Scientist: The target is a lytic transglycosylase from Burkholderiales: MVAGFALLPAVASASCWEEAAQRYGIDPLLLKAIAWQESRGWTGAIGPKLPDGNQALGLMQINTIHLPALAKFGIRREDLFDACINQKVGAWILADCMRRFGQIWRAVGCYYAGPGSKNFSAQEKYVSGVRRYYEGYRCKSSPKGCACEGS

The starting minibinder is: MSLLDGLSPEEIAEAAAELREQLKRFEEGGEETEPFDEDEEFSEEAGEAQNRIFDRLTAGFSEEEKERVREAISRRPSALSEALRRFQ

Predicted complex (target, then binder):
């Protein structure tokens, strides 16, 4: 039965964060925390040019190195300034990192540095920031207050 | 409260002109980057407000000009609120 997936207004109240996160089984608050870390929620963000000529674009700072793969889905460079498209692409990248490393915080480090990076100290700094924002989001979203101790 | 609340279309147009002047100064003066405040509390609403301000002020801009503004704001996030300052 697939009646729940076709042409449904039932997700009209769901944000693009929730849609992107649900597709990959990711907590939408984690995607929001990454976006805050990356751009402070600024959909027009343009990162500095890297030595290879690539740069990070938009809300979740999608590296333009992904554009050849994204072209297969009809996603162009200028589309990365669309918040909803950017959120879905960011979730897709994080999901690939999750498949590679099997642990969410290592996947977040992979999101930052790419799957082949050996710069573990920079990854740990990035992860620490995202984790702090994520736990803050969870505490604000909880009606019972801060029971947000990590294990 | 939105920084755009209570502004007339003429005041929006004046703020857009100020943003264009800030873009010119940015491009003439070189690239200064404002660092994010690492201790600033995150706010989903603040990000959404900033995005709305960008959209309103640049509605009449070409895509090329919007790209240049995106780059300038990415180096200096306070530029949007500064464009609105004289109406406060």
């Amino acid at each position: 039965m697939v009646a729940g997936f076709a042409l449904l207004p039932a997700v009209a109240s769901a944000s693009c964060w929730e849609e992107a996160a649900q597709r990959y089984g990711i907590d939408p608050l984690l995607l929001k925390a990454i976006a805050w870390q990356e751009s402070r929620g600024w959909t027009g963000a343009i990162g500095p040019k890297l030595p290879d000529g690539n740069q990070a674009l938009g809300l979740m700072q999608i590296n333009t190195i992904h554009l050849p793969a994204l072209a297969k889905f009809g996603i162009r460079r200028e589309d990365l300034f669309d918040a909803c498209i950017n959120q879905k692409v960011g979730a897709w990248i994080l999901a690939d990192c999750m498949r590679r490393f099997g642990q969410i915080w290592r996947a977040v480090g992979c999101y930052y540095a790419g799957p082949g990076s050996k710069n573990f100290s920079a990854q740990e700094k990035y992860v620490s920031g995202v984790r702090r924002y994520y736990e803050g989001y969870r505490c604000k979203s909880s009606p019972k207050g801060c029971a947000c101790e990590g294990s | 409260m939105s920084l755009l609340d209570g502004l007339s279309p003429e005041e929006i147009a004046e703020a857009a002109a100020e943003l264009r002047e800030q873009l010119k100064r940015f491009e003439e003066g070189g690239e200064e980057t404002e660092p994010f405040d690492e201790d600033e509390e995150f706010s989903e609403e603040a990000g959404e407000a900033q995005n709305r301000i960008f959209d309103r002020l640049t509605a009449g801009f070409s895509e090329e000009e919007k790209e240049r503004v995106r780059e300038a704001i990415s180096r200096r996030p306070s530029a949007l609120s500064e464009a609105l300052r004289r109406f406060q």

Every structure and binding effect here is computed, not measured.

The first design is F42K+E67H. Binder F42 packs on target W36, G136 and Y137, while binder E67 rests on I46 and forms a salt bridge with R77. In the model, does this tighten or loosen the complex?

Colleague: Neither; the modelled complex is about as tight, so the start remains the working design. K42 lies against target W36 and R40 and hydrogen-bonds to the R40 backbone, while H67 loses the salt bridge. Gains and losses may cancel.

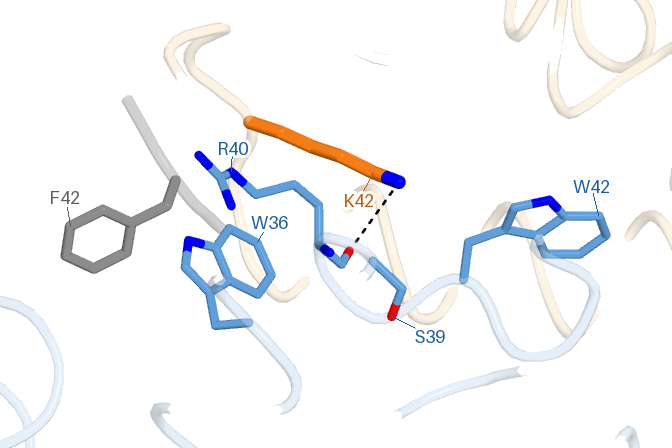
F42K near target W36, R40 and W42, with the old side chain gray, the new one orange and target residues blue. Here and below, any dashes link polar atoms that lie close in one sampled model; some don't hold up in repeat predictions, and the text doesn't count them.

Scientist: In E40V+F42S, binder E40 only grazes target W36 and Y133, and F42 sits on W36, G136 and Y137. Good idea or bad?

Colleague: Bad; predicted binding drops sharply. No reliable complex emerges. Serine may be too small and polar for that aromatic patch, though E40V could contribute.

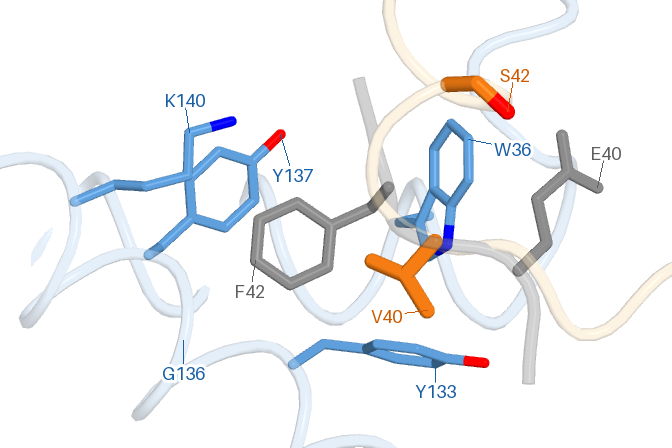
F42S and E40V on the earlier pose, near target W36, Y133 and Y137.

Scientist: E40F+S43I+G47L replaces light contacts: binder E40 with target W36 and Y133, S43 with W36, and G47 with R40 and G41. Favourable or unfavourable?

Colleague: Strongly unfavourable in the prediction, with no convincing placement. Three bulky hydrophobic residues might crowd the interface, but none can be singled out.

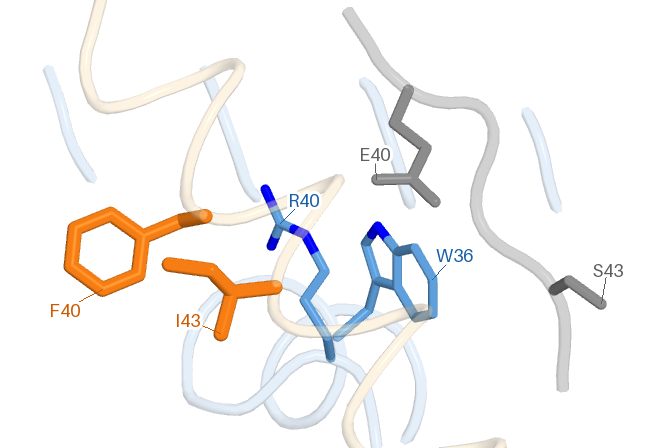
E40F and S43I on the earlier pose, near target W36 and R40.

Scientist: Binder F36 packs on target S39 and R40, and F54 on target W42. Is binding diminished in F36K+F54V?

Colleague: Yes, predicted binding is diminished. K36 finds no steady contact, V54 hardly reaches target W42, and the binder shifts, losing E44's salt bridge to target K32. The two rings probably help seat it.

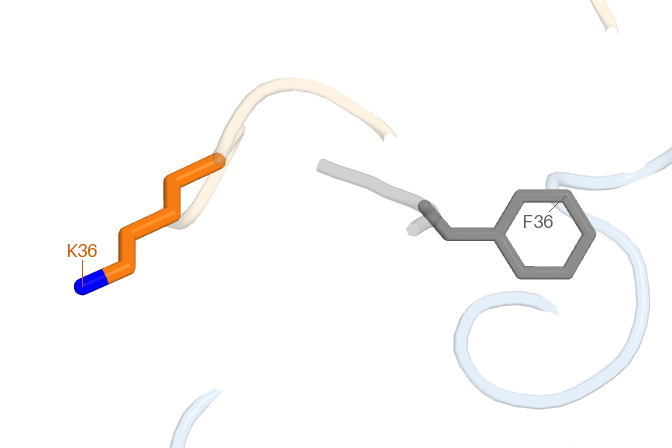
F36K, with the old binder laid onto the new pose.

Scientist: I'm considering N51S+E67D+R75Q. Binder N51 hydrogen-bonds to target G41 and T43, E67 contacts I46 and R77, and R75 bonds to the I46 backbone. Better or worse than the working design?

Colleague: Worse, by prediction, and the pose is uncertain. All three side chains get shorter, so some may no longer reach their partners.

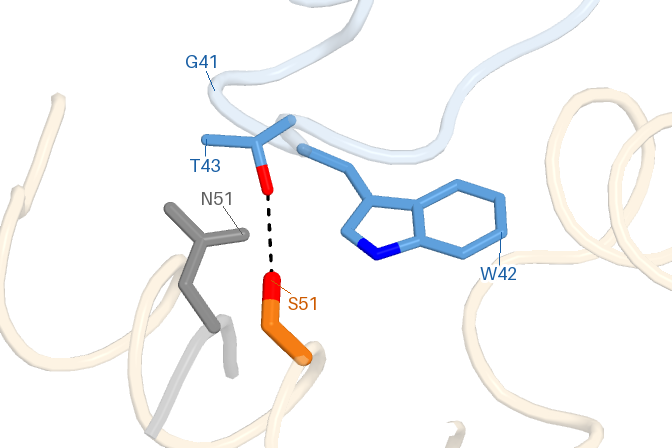
N51S near target G41, W42 and T43.

Scientist: F42P replaces the binder loop's ring against target W36, G136 and Y137. Does it tighten or loosen the complex?

Colleague: It tightens the modelled complex and becomes the working design. P42 nestles against target W36, Y133 and Y137. Proline packs well on aromatic faces and restricts the backbone, which may steady this loop.

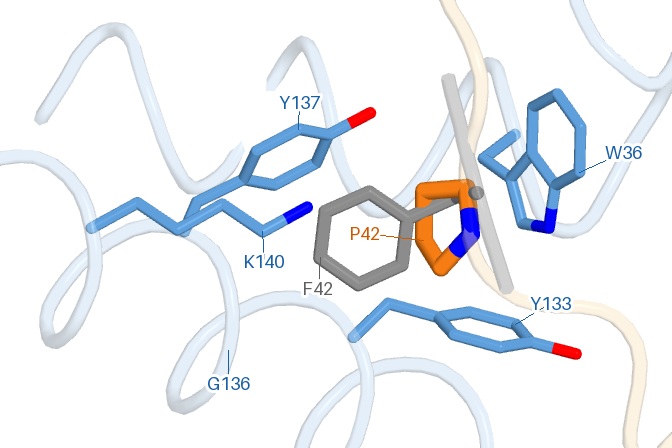
F42P near target W36, Y133 and Y137.

Scientist: Binder S74, in the third helix, touches target I46 and hydrogen-bonds to its backbone. Is S74A a good idea?

Colleague: A bad one; predicted affinity falls steeply, and no dependable pose remains. Alanine lacks the hydroxyl and probably offers too little packing to compensate.

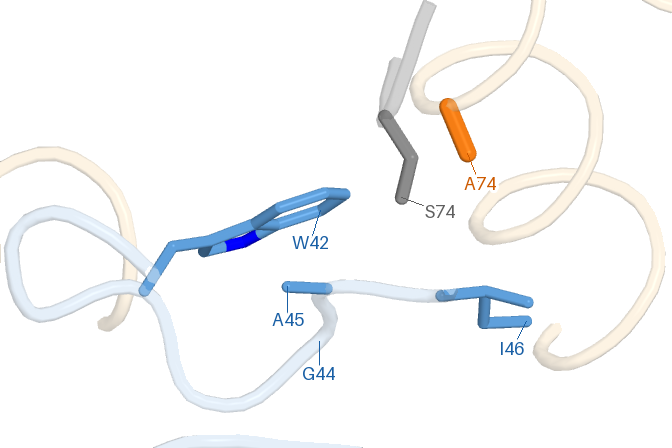
S74A near target W42, A45 and I46.

Scientist: Next is E38D+R70E. Binder E38's backbone hydrogen-bonds to target R132 and Y133, and R70 lies across G44, I46 and F81. Favourable or unfavourable?

Colleague: Very unfavourable computationally, with no clear docking position. Glutamate would shorten R70's packing surface and reverse its charge, but E38D may also matter.

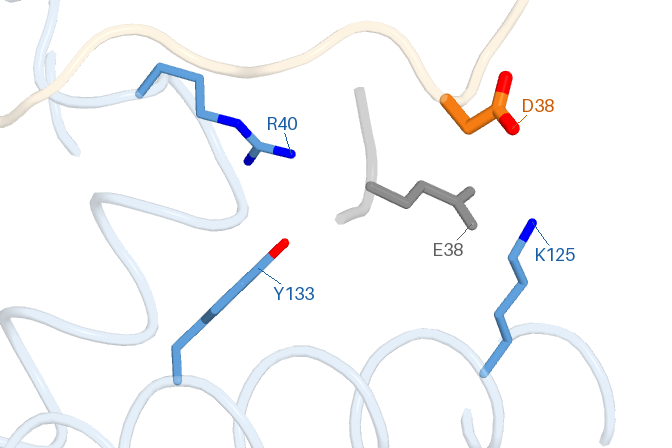
E38D on the earlier pose, near target R40, K125 and Y133.

Scientist: E38Y+E44K changes binder E38, backbone-bonded to target R132 and Y133, and E44, paired with target K32. Is binding diminished?

Colleague: Yes, greatly, in the model, which cannot place the binder reliably. Lysine facing target K32 would turn attraction into repulsion, although the tyrosine's share is unknown.

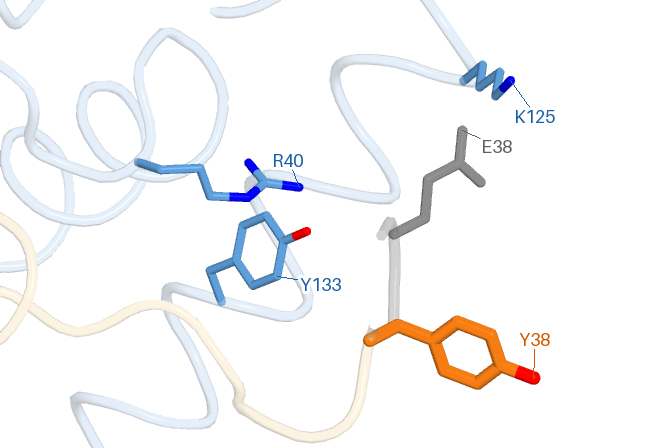
E38Y on the earlier pose, near target R40, K125 and Y133.

Scientist: Binder Q50, in the second helix, leans on target W42. Would Q50M be a better or worse order than the working design?

Colleague: Neither; predicted binding is about the same, so Q50 stays. Methionine leans on the same tryptophan, suggesting that length matters more here than the tip's polarity.

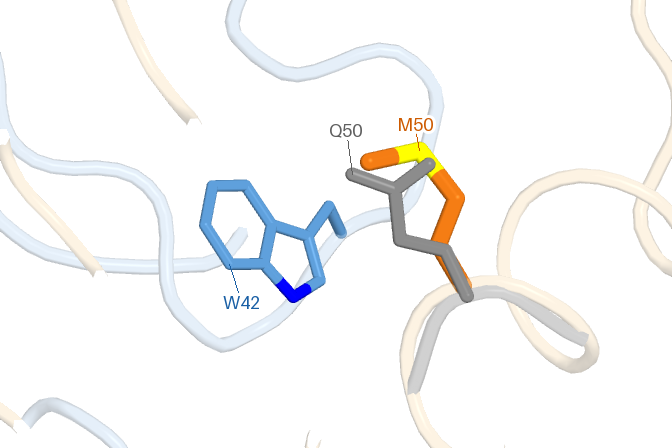
Q50M beside target W42.

Scientist: S74L replaces the binder serine that touches target I46 and bonds to its backbone. Tighter or looser?

Colleague: Looser in the model. L74 packs on target A45 but gives up both interactions with I46. Its branched shape may fit too poorly to repay that loss.

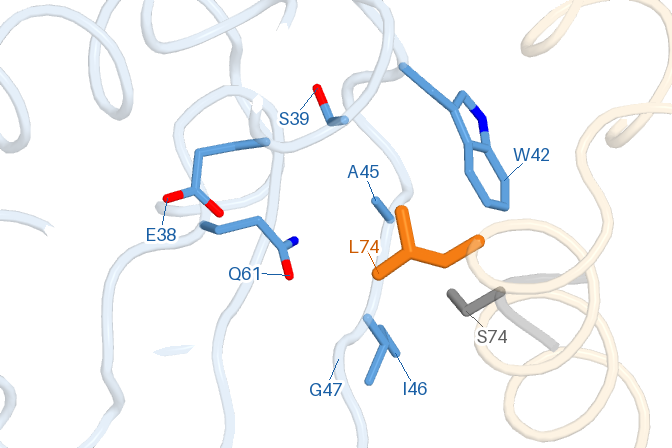
S74L near target W42, A45 and I46.

Scientist: Binder R70 spans target G44, I46 and F81. Is R70F a good or bad idea?

Colleague: Bad; expected binding drops heavily. F70 keeps only the I46 contact. A rigid ring apparently cannot cover what the long, flexible arginine does.

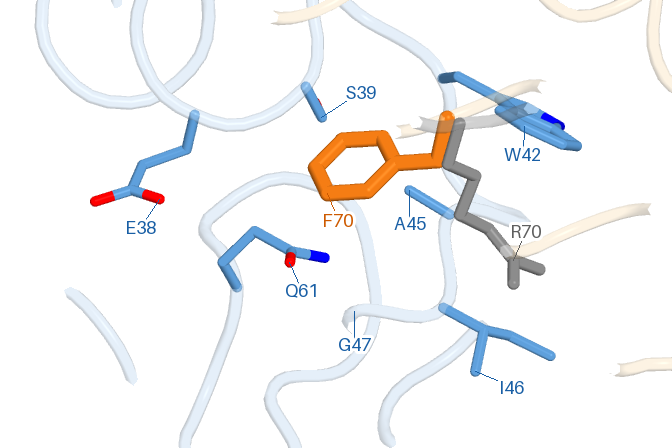
R70F with the old binder laid onto the new pose, near target W42, A45 and I46.

Scientist: Now E41F+P42F+S74M. Binder E41 brushes target W36, P42 sits on W36, Y133 and Y137, and S74 bonds to I46. Favourable or unfavourable?

Colleague: Markedly unfavourable as predicted, with no trustworthy pose. Undoing the helpful proline probably costs something, but the other mutations' effects can't be separated.

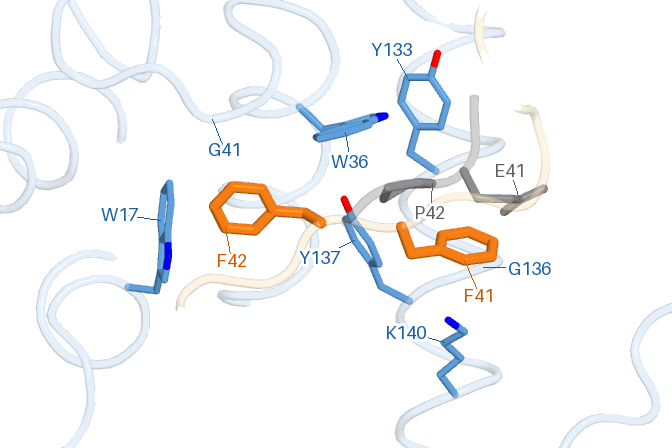
P42F and E41F near target W36, Y133 and Y137.

Scientist: In S43N+S74M, binder S43 packs on target W36, and S74 has its contact and backbone bond with I46. Is binding diminished?

Colleague: No, predicted binding is enhanced, and this becomes the working design. N43 stays on target W36, now joined by binder A46, while M74 spreads over target W42, A45 and I46. Flexible methionine may replace the hydrogen bond with broader packing than alanine or leucine provides. Still, S43N could share the credit, and methionine did not rescue the previous combination.

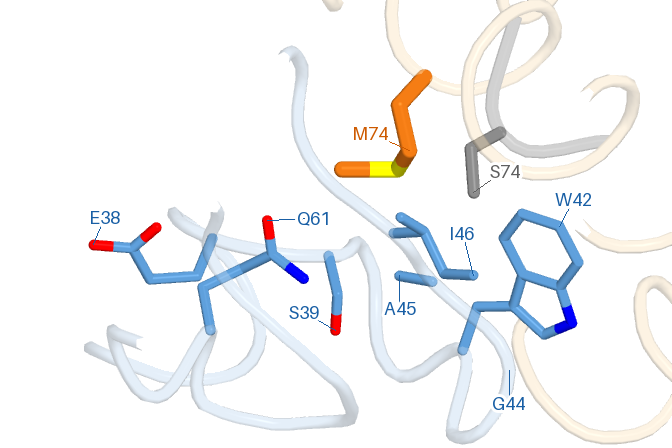
S74M near target W42, A45 and I46.

Scientist: What about ordering Q50K+E67D+E71F? Binder Q50 touches target W42, and E67 contacts I46 and R77. E71 packs on I46, pairs with K49 and hydrogen-bonds to Q55. Better or worse?

Colleague: Far worse, according to the prediction. K50 and D67 preserve their contacts, but F71 only skims target I46 and G47, making it the likeliest cause.

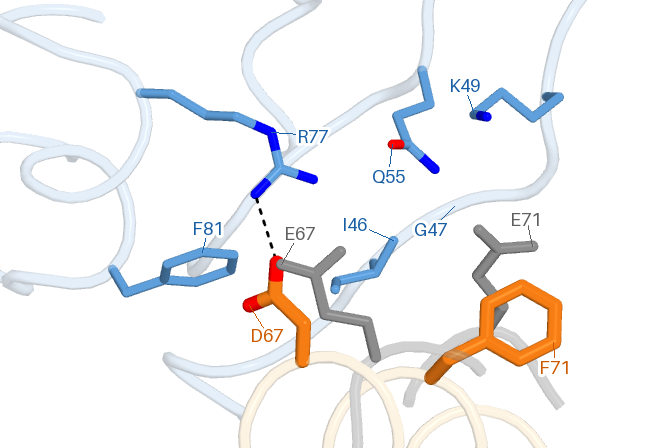
E71F and E67D near target I46, K49, Q55 and R77.

Scientist: Take E71F alone, replacing the binder glutamate that meets target I46, K49 and Q55. Does the complex tighten or loosen?

Colleague: The modelled complex loosens greatly, so this mutation suffices for a large loss. The ring again scarcely meets the target, and it can supply neither the salt bridge nor the hydrogen bond.

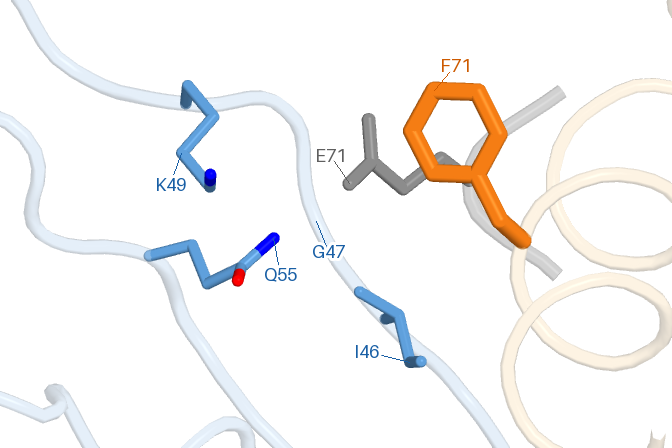
E71F near target I46, G47, K49 and Q55.

Scientist: E71R puts arginine at that same site by target I46, K49 and Q55. Good idea or bad?

Colleague: Bad; computed binding falls a long way. R71 still packs on I46 but makes neither polar interaction, and its charge may repel K49. Both replacements suggest that the acidic group is what counts.

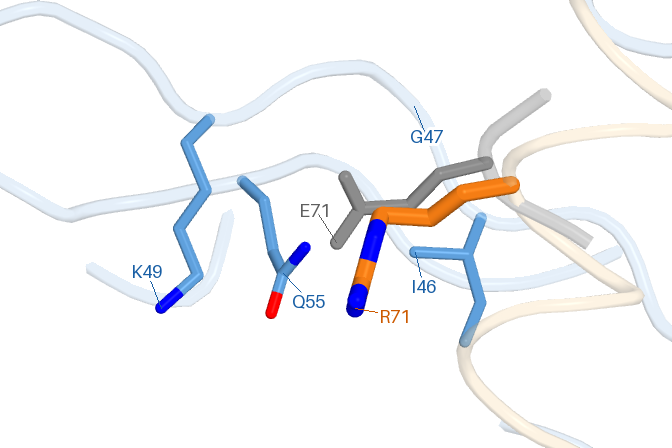
E71R near target I46, G47, K49 and Q55.

Scientist: In Q50K+N51Q+A72F, binder Q50 rests on target W42, N51 hydrogen-bonds to W42 and T43, and A72 has no steady target contact. Favourable or unfavourable?

Colleague: Favourable in the prediction, so it becomes the working design. K50 stays on target W42. Q51 bonds to and packs on W42, and trades T43 for the G44 backbone. Its extra reach may help, but no mutation is isolated, and contacts explain nothing about F72, which has no steady partner.

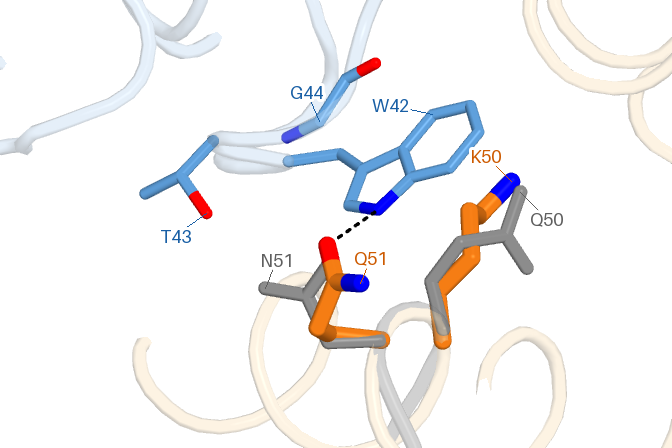
N51Q and Q50K near target W42, T43 and G44.

Scientist: Which design is best overall?

Colleague: That one, carrying F42P+S43N+Q50K+N51Q+A72F+S74M. It has a confidently modelled interface and far better predicted binding than the start: MSLLDGLSPEEIAEAAAELREQLKRFEEGGEETEPFDEDEEPNEEAGEAKQRIFDRLTAGFSEEEKERVREFIMRRPSALSEALRRFQ

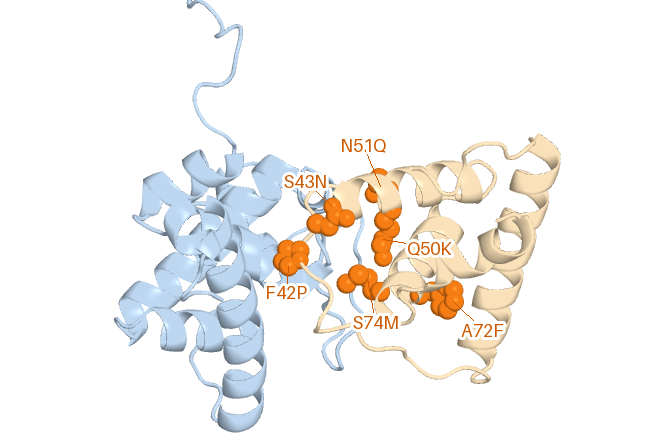
The final complex, with the target pale blue, the binder pale orange and side chains that differ from the start as orange spheres.

Scientist: What does this target want from a binder?

Colleague: The predictions favor covering two patches. Against target W36, Y133 and Y137, they favor a loop with proline at binder position 42, flanked by F36 on target S39 and R40, and an acidic E44 facing target K32.

Around target W42 and I46, they favor helices offering a long side chain at binder 50, a hydrogen-bonding amide at 51, a ring at 54, arginine at 70 and glutamate at 71 for target K49 and Q55. Position 74 suits serine or, alongside N43, methionine. Binder E67 pairs with target R77, though that bridge seems less essential. The support for 36, 43, 44, 51 and 54 comes only from contacts and combined mutations.

The predictions argue against removing the acid at 71, putting phenylalanine at 70, or using alanine or leucine at 74. More tentatively, avoid a positive charge facing target K32 and bulky hydrophobic additions to the binder loop.